The target is a stress-response A/B barrel domain-containing protein from Armatimonadota.

Target sequence: MFFHAVYFYPREDAQPGDAEALAEGCRTLASIPGLTFFSVGHAAGTPREVVDNSYAVALLTAFADTAGHDVYQDHPVHLAFIAANKHLWSRVQVYDSIVE

Starting binder sequence: SGLELIKLSAEDEAEIERQKAMFVRALRNVLQRYYNAMLARKLAAAKESERPELRRELEALYRAEIERRIAEFLPIFEAKVRRRIRRRRAAAAG

Predicted starting complex, target first:
């Protein structure tokens, strides 16, 4: 299983509603074939110092293998999401992992 | 590197057109959802007496903006798809 975890960080000039708009944009990705897991969420706000609560949106996805992830990355829906929403984040942190 | 010299088949060109259509549809859908939400926020912040005119103005503005952004990004998307297909052809021609 290929796990693709993406954390979008807000811009310094973020406006009210920007995080929700980005989350709604992420939800359009659910139609891409090959997803075995799909979720869109926000920081839970748990208090431990090691917890990063500074991201705006978490996009958590999984695929059966690397090939499924490669199809997702090049998919027209995914590229449309980037084109429409890239102005809403300052940076992205990605963790890709193989889960056995 | 010579990738632009690789001739694309009729099947390749048909695939490019299918992906372009899917991209345009997806981009319009995402932008429409975004601007609908923005319209609602702008109207809620306006005086009730101003809302009918503001709605007309913003709907026209957002409709034009959607089409402008599609026109801006579609060539960029097409270039990416063409490059990817050419790379695949180059690898197969080995």
């Amino acid at each position: 299983m290929f796990f693709h975890a993406v954390y979008f960080y807000p811009r310094e000039d973020a406006q009210p509603g920007d995080a929700e708009a980005l989350a709604e944009g992420c939800r359009t990705l659910a139609s891409i074939p090959g997803l075995t897991f799909f979720s869109v969420g926000h920081a839970a706000g748990t208090p431990r110092e090691v917890v990063d609560n500074s991201y705006a949106v978490a996009l958590l996805t999984a695929f059966a293998d690397t090939a499924g992830h490669d199809v997702y990355q090049d998919h027209p829906v995914h590229l449309a999401f980037i084109a429409a929403n890239k102005h809403l984040w300052s940076r992205v942190q990605v963790y890709d992992s193989i889960v056995e | 590197s010579g990738l632009e010299l690789i001739k694309l088949s009729a099947e390749d060109e048909a695939e490019i057109e299918r992906q372009k259509a899917m991209f345009v549809r997806a981009l319009r859908n995402v932008l429409q959802r975004y601007y609908n939400a923005m319209l609602a926020r702008k109207l809620a912040a306006a005086k009730e007496s101003e809302r009918p005119e503001l709605r007309r103005e913003l709907e026209a503005l957002y409709r034009a903006e959607i089409e402008r952004r599609i026109a801006e990004f579609l060539p960029i998307f097409e270039a990416k798809v063409r490059r990817r297909i050419r790379r695949r052809r180059a690898a197969a021609a080995g």

Every structure and every effect on binding described here is computed, not measured.

## Arg33Tyr

Is it true that Arg33Tyr, in the binder's first helix, would leave predicted binding unaffected? No, binding is predicted to drop. Arg33 forms a salt bridge with the target's Glu24 and rests against its Thr28, whereas tyrosine only grazes Glu24. Losing the charge pair is the likely cost, and the starting design remains the incumbent, the best design so far.

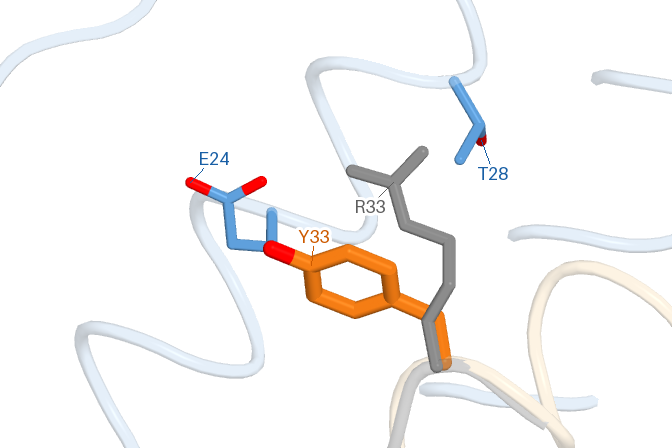
Arg33Tyr, with the old side chain in gray, the new one in orange, and the target's Glu24 and Thr28 in blue. Throughout, dashed lines are the polar contacts of just the one model drawn; the text counts only contacts that most of the models share.

## Arg69Phe

Should Arg69Phe, in the binder's second helix, be considered a predicted gain in binding? No, it is predicted to lose a great deal. Arg69 hydrogen-bonds to the target's backbone at Ala83 and Ala84, which a phenylalanine side chain cannot do. Those bonds probably help fix the binder in place, though the variant's modelled position is too uncertain to show what the ring does instead.

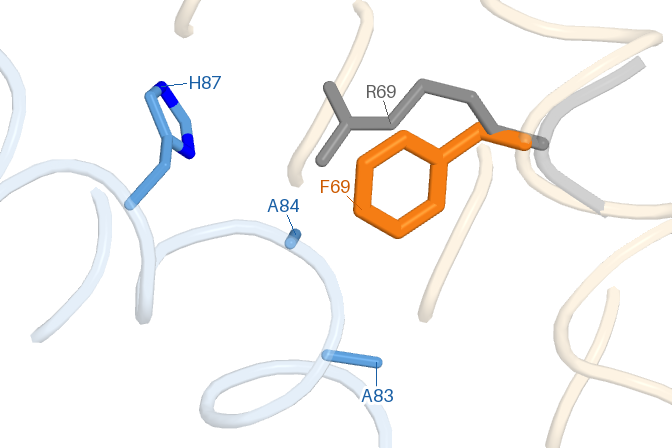
Arg69Phe beside the target's Ala83, Ala84 and His87.

## Phe77Ile

In deciding what to keep, should we expect Phe77Ile to bind worse than the incumbent? Yes, far worse in the prediction. From the second helix, the binder's Phe77 lies against the target's Pro76 and Leu79. With isoleucine, no reliable arrangement of the complex emerges. Both residues are hydrophobic, which suggests that this patch needs the reach and flat face of a ring.

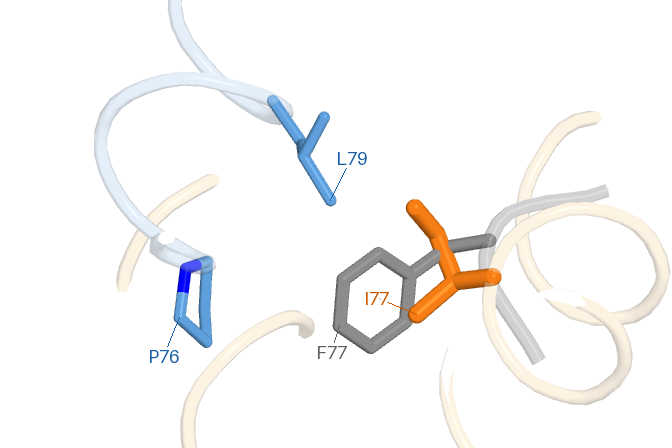
Phe77Ile with the target's Pro76 and Leu79.

## Phe77Tyr

Would Phe77Tyr leave modelled binding where it is? No, binding is expected to fall. Tyrosine keeps the ring's contacts with the target's Pro76 and Leu79, and elsewhere the binder's Tyr34 gains one with the target's Leu88, so the contacts do not explain the loss. Perhaps the added hydroxyl is poorly accommodated in these nonpolar surroundings. The binder keeps Phe77.

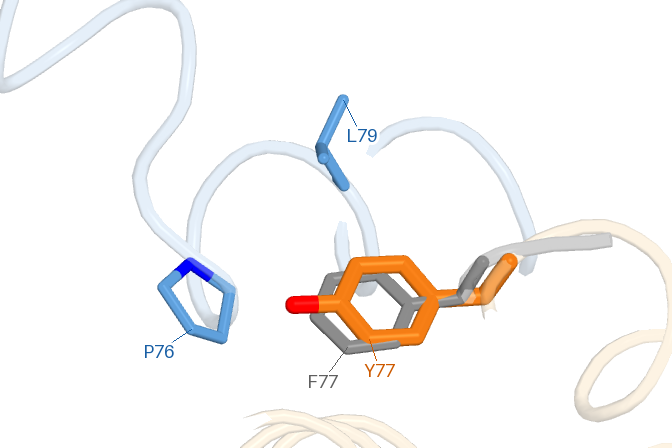
Phe77Tyr next to the target's Pro76 and Leu79.

## Lys80Leu

Does Lys80Leu count as a variant with better computed binding? No, it is computed to lose binding. Lys80, on the binder's second helix, leans on the target's Leu79, while leucine finds no lasting contact. Lysine has a long, flexible hydrocarbon stem beneath its charge, and that stem may span a gap that the shorter leucine cannot.

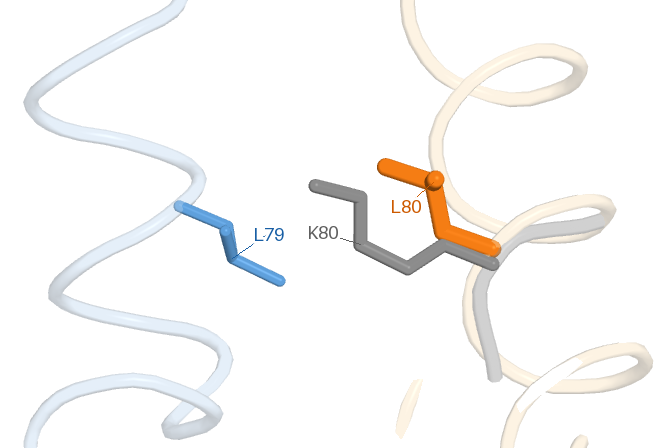
Lys80Leu and the target's Leu79.

## Phe23Leu

Is Phe23Leu expected to bind less well than the incumbent? Yes, the predicted loss is large. Phe23, on the binder's first helix, covers the target's Leu79 and Ala80, and the leucine variant cannot be placed on the target with confidence. A small alanine leaves room on a helix surface for a large partner, and leucine plausibly fills too little of it.

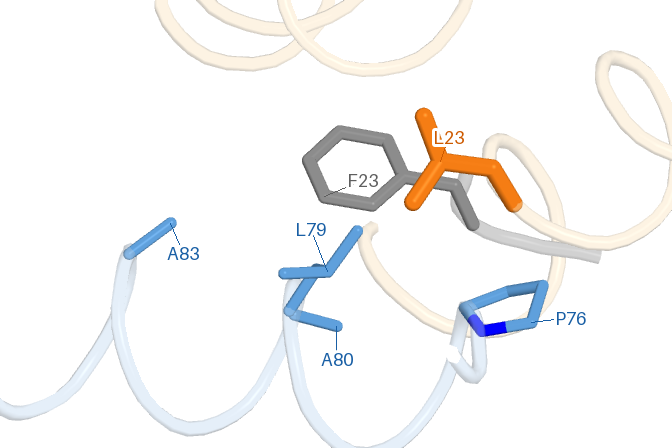
Phe23Leu among the target's Pro76, Leu79, Ala80 and Ala83.

## Val30Ile

Is it true that Val30Ile would make no difference to predicted binding? No, binding is predicted to rise. Val30, in the binder's first helix, touches the target's Thr28 and Ala84. Isoleucine keeps both and also reaches the target's Ala80 and Phe81, although the binder's Arg33 slips off Thr28. The extra carbon seems to fill space between the target's helices, and this variant becomes the incumbent.

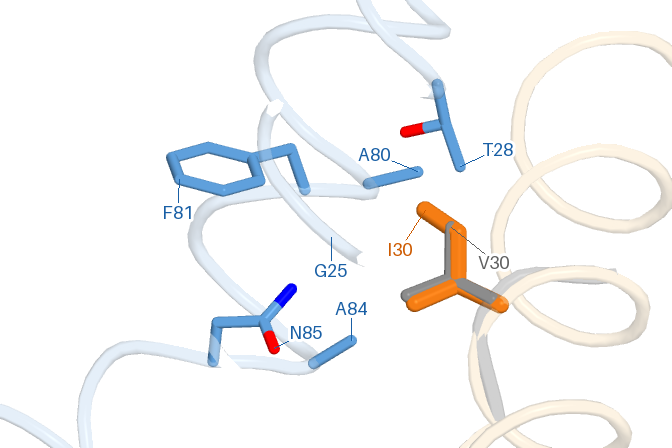
Val30Ile with the target's Gly25, Thr28, Ala80, Phe81, Ala84 and Asn85.

## Ala37Val

Should we class Ala37Val as a predicted gain in binding? Yes, it gains binding in the model. Ala37, further along the binder's first helix, has no steady partner, but valine meets the target's Gly17, Glu20 and Ala21. Its branched side chain probably closes a gap over a surface that glycine and alanine leave open.

Other binder residues shift too: Arg33 regains the target's Thr28, Met38 reaches its Gly17 and Arg41 its Pro16, while Leu27 loses touch with its Ala83. The new incumbent carries Val30Ile + Ala37Val.

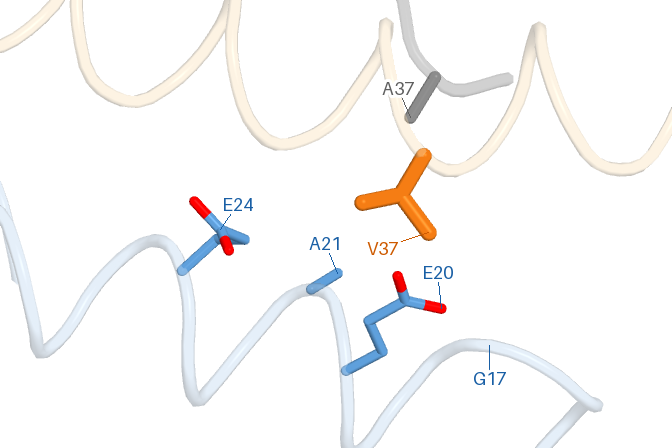
Ala37Val beside the target's Gly17, Glu20, Ala21 and Glu24.

## Arg41Tyr

Should we expect Arg41Tyr to bind worse than this incumbent? Yes, it is predicted to be weaker. Arg41, on the binder's first helix, lies along the target's loop residues Pro16 and Gly17 and hydrogen-bonds to the Pro16 backbone. Tyrosine still lies along the loop but bonds to the target's Glu20 instead. That exchange apparently fails to make up for arginine's backbone bond or its charge.

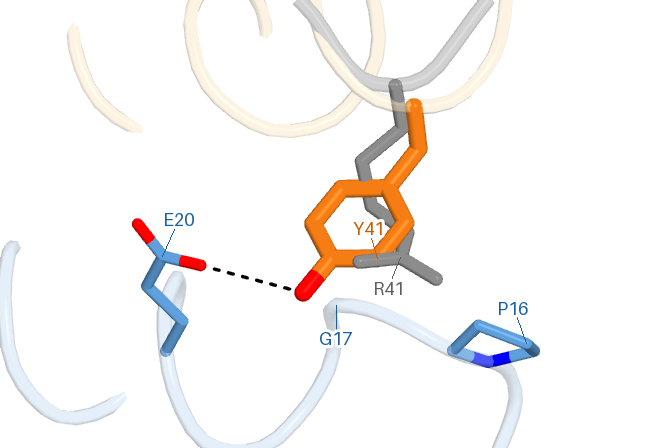
Arg41Tyr with the target's Pro16, Gly17 and Glu20.

## Arg41Ile

Would computed binding be indifferent to Arg41Ile? No, it is computed to fall sharply. Isoleucine's side chain cannot make arginine's hydrogen bond to the target's Pro16, and it only brushes Pro16 and Gly17. Together with the milder loss for tyrosine, this suggests that the position needs both length and a polar tip. The binder keeps Arg41.

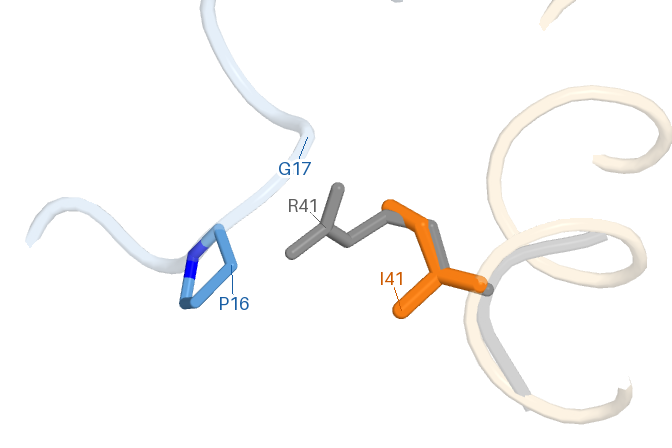
Arg41Ile near the target's Pro16 and Gly17.

## Lys80Trp

Is Lys80Trp a swap that adds to predicted binding? No, the prediction is a loss. Tryptophan retains lysine's contact with the target's Leu79 and extends to its Asp74, whose backbone also gains a hydrogen bond from the binder's Arg84. These contacts do not account for the result, so a busier interface need not be a better one.

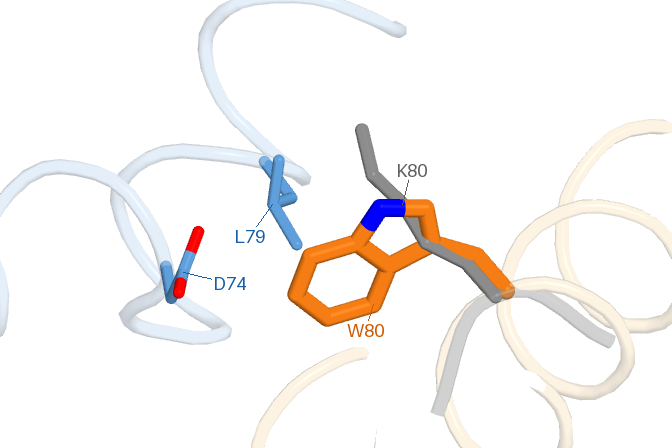
Lys80Trp with the target's Asp74 and Leu79.

## Arg33Met

As we choose which designs to keep, is Arg33Met predicted to trail the incumbent? Yes, its modelled binding is far weaker. Methionine still touches the target's Glu24 and Thr28 but cannot form arginine's salt bridge. The binder's Val37 also loses the target's Gly17, Glu20 and Ala21, while the binder's Leu27 and Arg69 pick up contacts with the target's Ala83. Since tyrosine also fares worse here, the charge pair probably matters, perhaps by holding this stretch of helix close to the target.

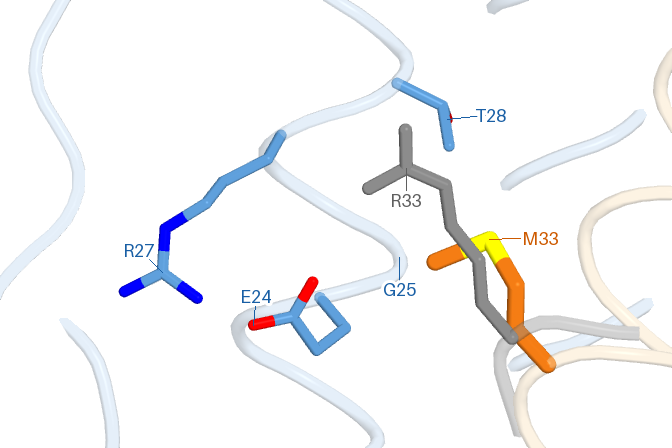
Arg33Met among the target's Glu24, Gly25, Arg27 and Thr28.

## Ile30Val

Is it true that Ile30Val, which restores the starting residue, would leave predicted binding unchanged? No, binding is predicted to improve. Valine now touches all of isoleucine's target partners, Thr28, Ala80, Phe81 and Ala84, and adds Gly25, though the binder's Met38 leaves the target's Gly17.

Isoleucine is favored when the binder has Ala37, and valine when it has Val37. One reading is that Val37 seats the helix differently, so that the smaller residue fits better at position 30. This variant becomes the incumbent, with Ala37Val carried forward.

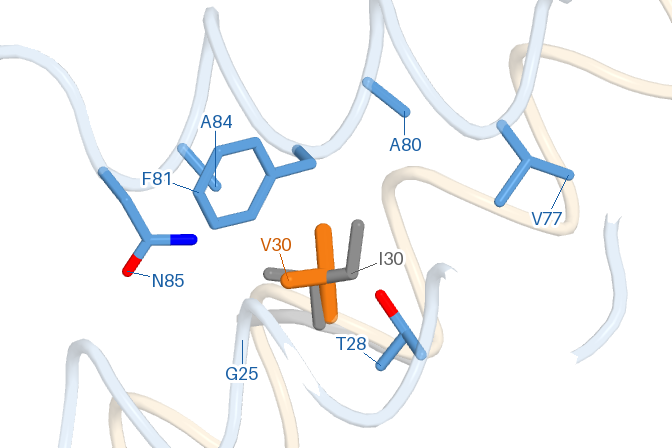
Ile30Val with the target's Gly25, Thr28, Val77, Ala80, Phe81, Ala84 and Asn85.

## Arg84Ser

Should Arg84Ser be counted as a gain in modelled binding? No, the predicted effect is neutral. Arg84, on the binder's second helix, touches the target's Asp74 and forms a salt bridge with it, whereas serine holds no stable contact. This bridge seems to contribute little, as often happens when water competes for both charges. The incumbent stands.

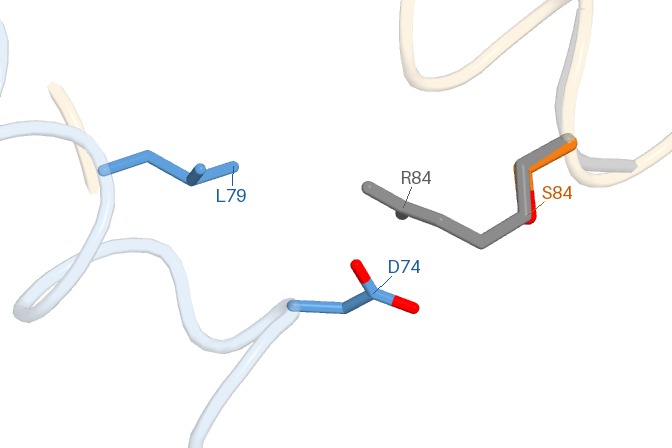
Arg84Ser near the target's Asp74 and Leu79.

## Arg84Asn

Would we predict weaker binding for Arg84Asn than for the incumbent? No, it is predicted to bind about as well. Asparagine gives up the salt bridge and scarcely reaches the target's Asp74, which now pairs with the binder's Lys80. That may compensate, although the serine result suggests there is little to make up. Arg84 stays in the binder.

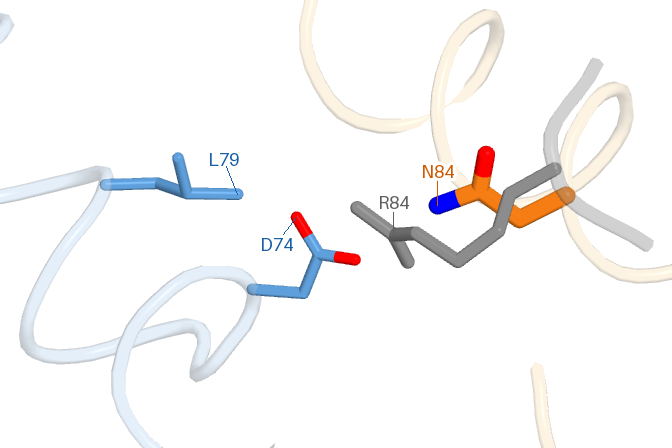
Arg84Asn with the target's Asp74 and Leu79.

## Met22Gln

Can Met22Gln be made without affecting predicted binding? Yes, the prediction is essentially unchanged. At this position in the binder's first helix, methionine and glutamine both rest on the target's Pro76. They are similar in length, so reach may matter more here than a nonpolar tip. With nothing gained, the incumbent keeps Met22.

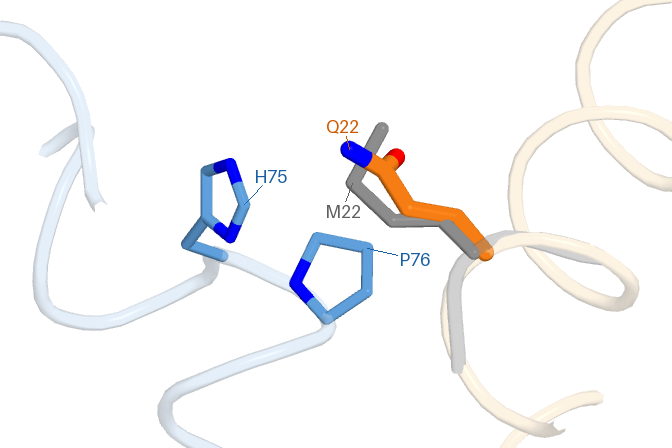
Met22Gln beside the target's His75 and Pro76.

## Lys80Phe

Should Lys80Phe be regarded as a computed gain in binding? No, computed binding stays about level. Phenylalanine meets the target's Leu79 as lysine does, and the binder's Arg84 adds a hydrogen bond to the target's Asp74 backbone. Charge therefore seems dispensable at position 80. Leucine may reach too little and tryptophan be too bulky, though each is judged against a different incumbent. The binder retains Lys80.

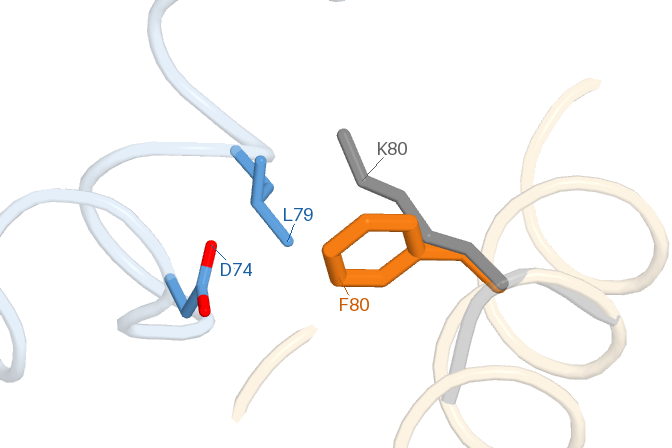
Lys80Phe next to the target's Asp74 and Leu79.

## Gly2Ser

Is the Gly2Ser variant expected to bind worse than the incumbent? No, its predicted binding is about the same. Position 2 lies in a loop at the binder's amino terminus, where neither glycine nor serine makes sustained contact with the target. That presumably explains the neutral result, and the swap is not kept.

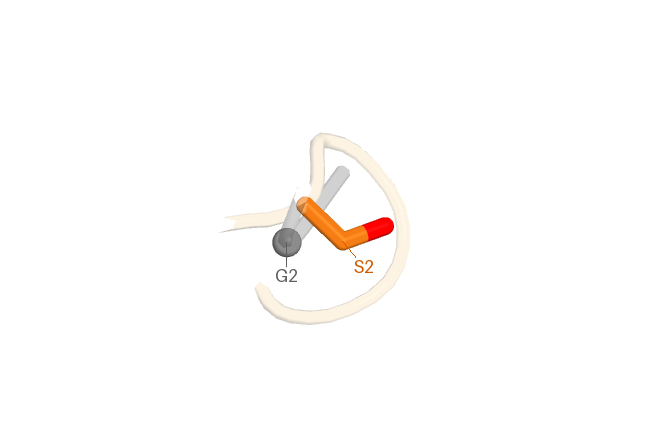
Gly2Ser, with no target residue close enough to be drawn.

## What the target wants

The best design overall differs from the start only by Ala37Val, and it is predicted to bind far better, with a confidently modelled interface.

Final binder sequence: SGLELIKLSAEDEAEIERQKAMFVRALRNVLQRYYNVMLARKLAAAKESERPELRRELEALYRAEIERRIAEFLPIFEAKVRRRIRRRRAAAAG

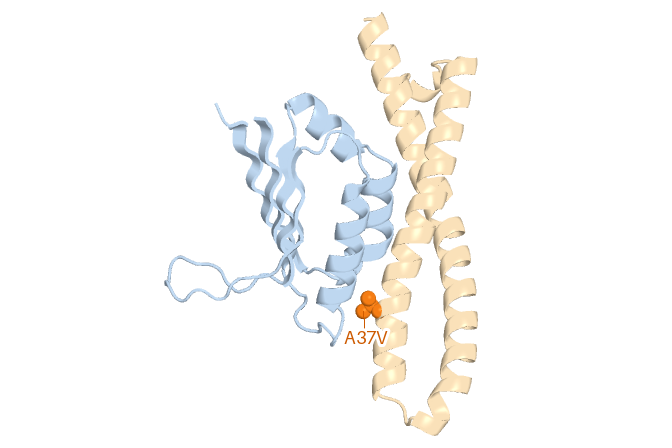
The whole final complex, with the target in pale blue, the binder in pale orange and the side chain changed by Ala37Val as orange spheres.

The predictions favor a binder that lays closely fitted nonpolar side chains across the target's helices. They call for phenylalanine at binder positions 23 and 77, over the target patch formed by Pro76, Leu79 and Ala80. They favor valine at binder position 37, against the target's Gly17, Glu20 and Ala21, and with that in place, valine over isoleucine at position 30.

Around this core, the predictions favor long, polar arginines: the binder's Arg33 to pair with the target's Glu24, Arg69 to bond to the target's backbone at Ala84, and Arg41 to reach the target's loop at Pro16 and Gly17. Binder positions 2, 22 and 84 tolerate the swaps tried, and position 80 accepts lysine or phenylalanine against the target's Leu79.

The changes to avoid in the binder, by these predictions, are trading Phe23 or Phe77 for a smaller aliphatic residue, adding a hydroxyl to Phe77, placing leucine or tryptophan at position 80, and replacing Arg33, Arg41 or Arg69 with an aromatic or nonpolar side chain.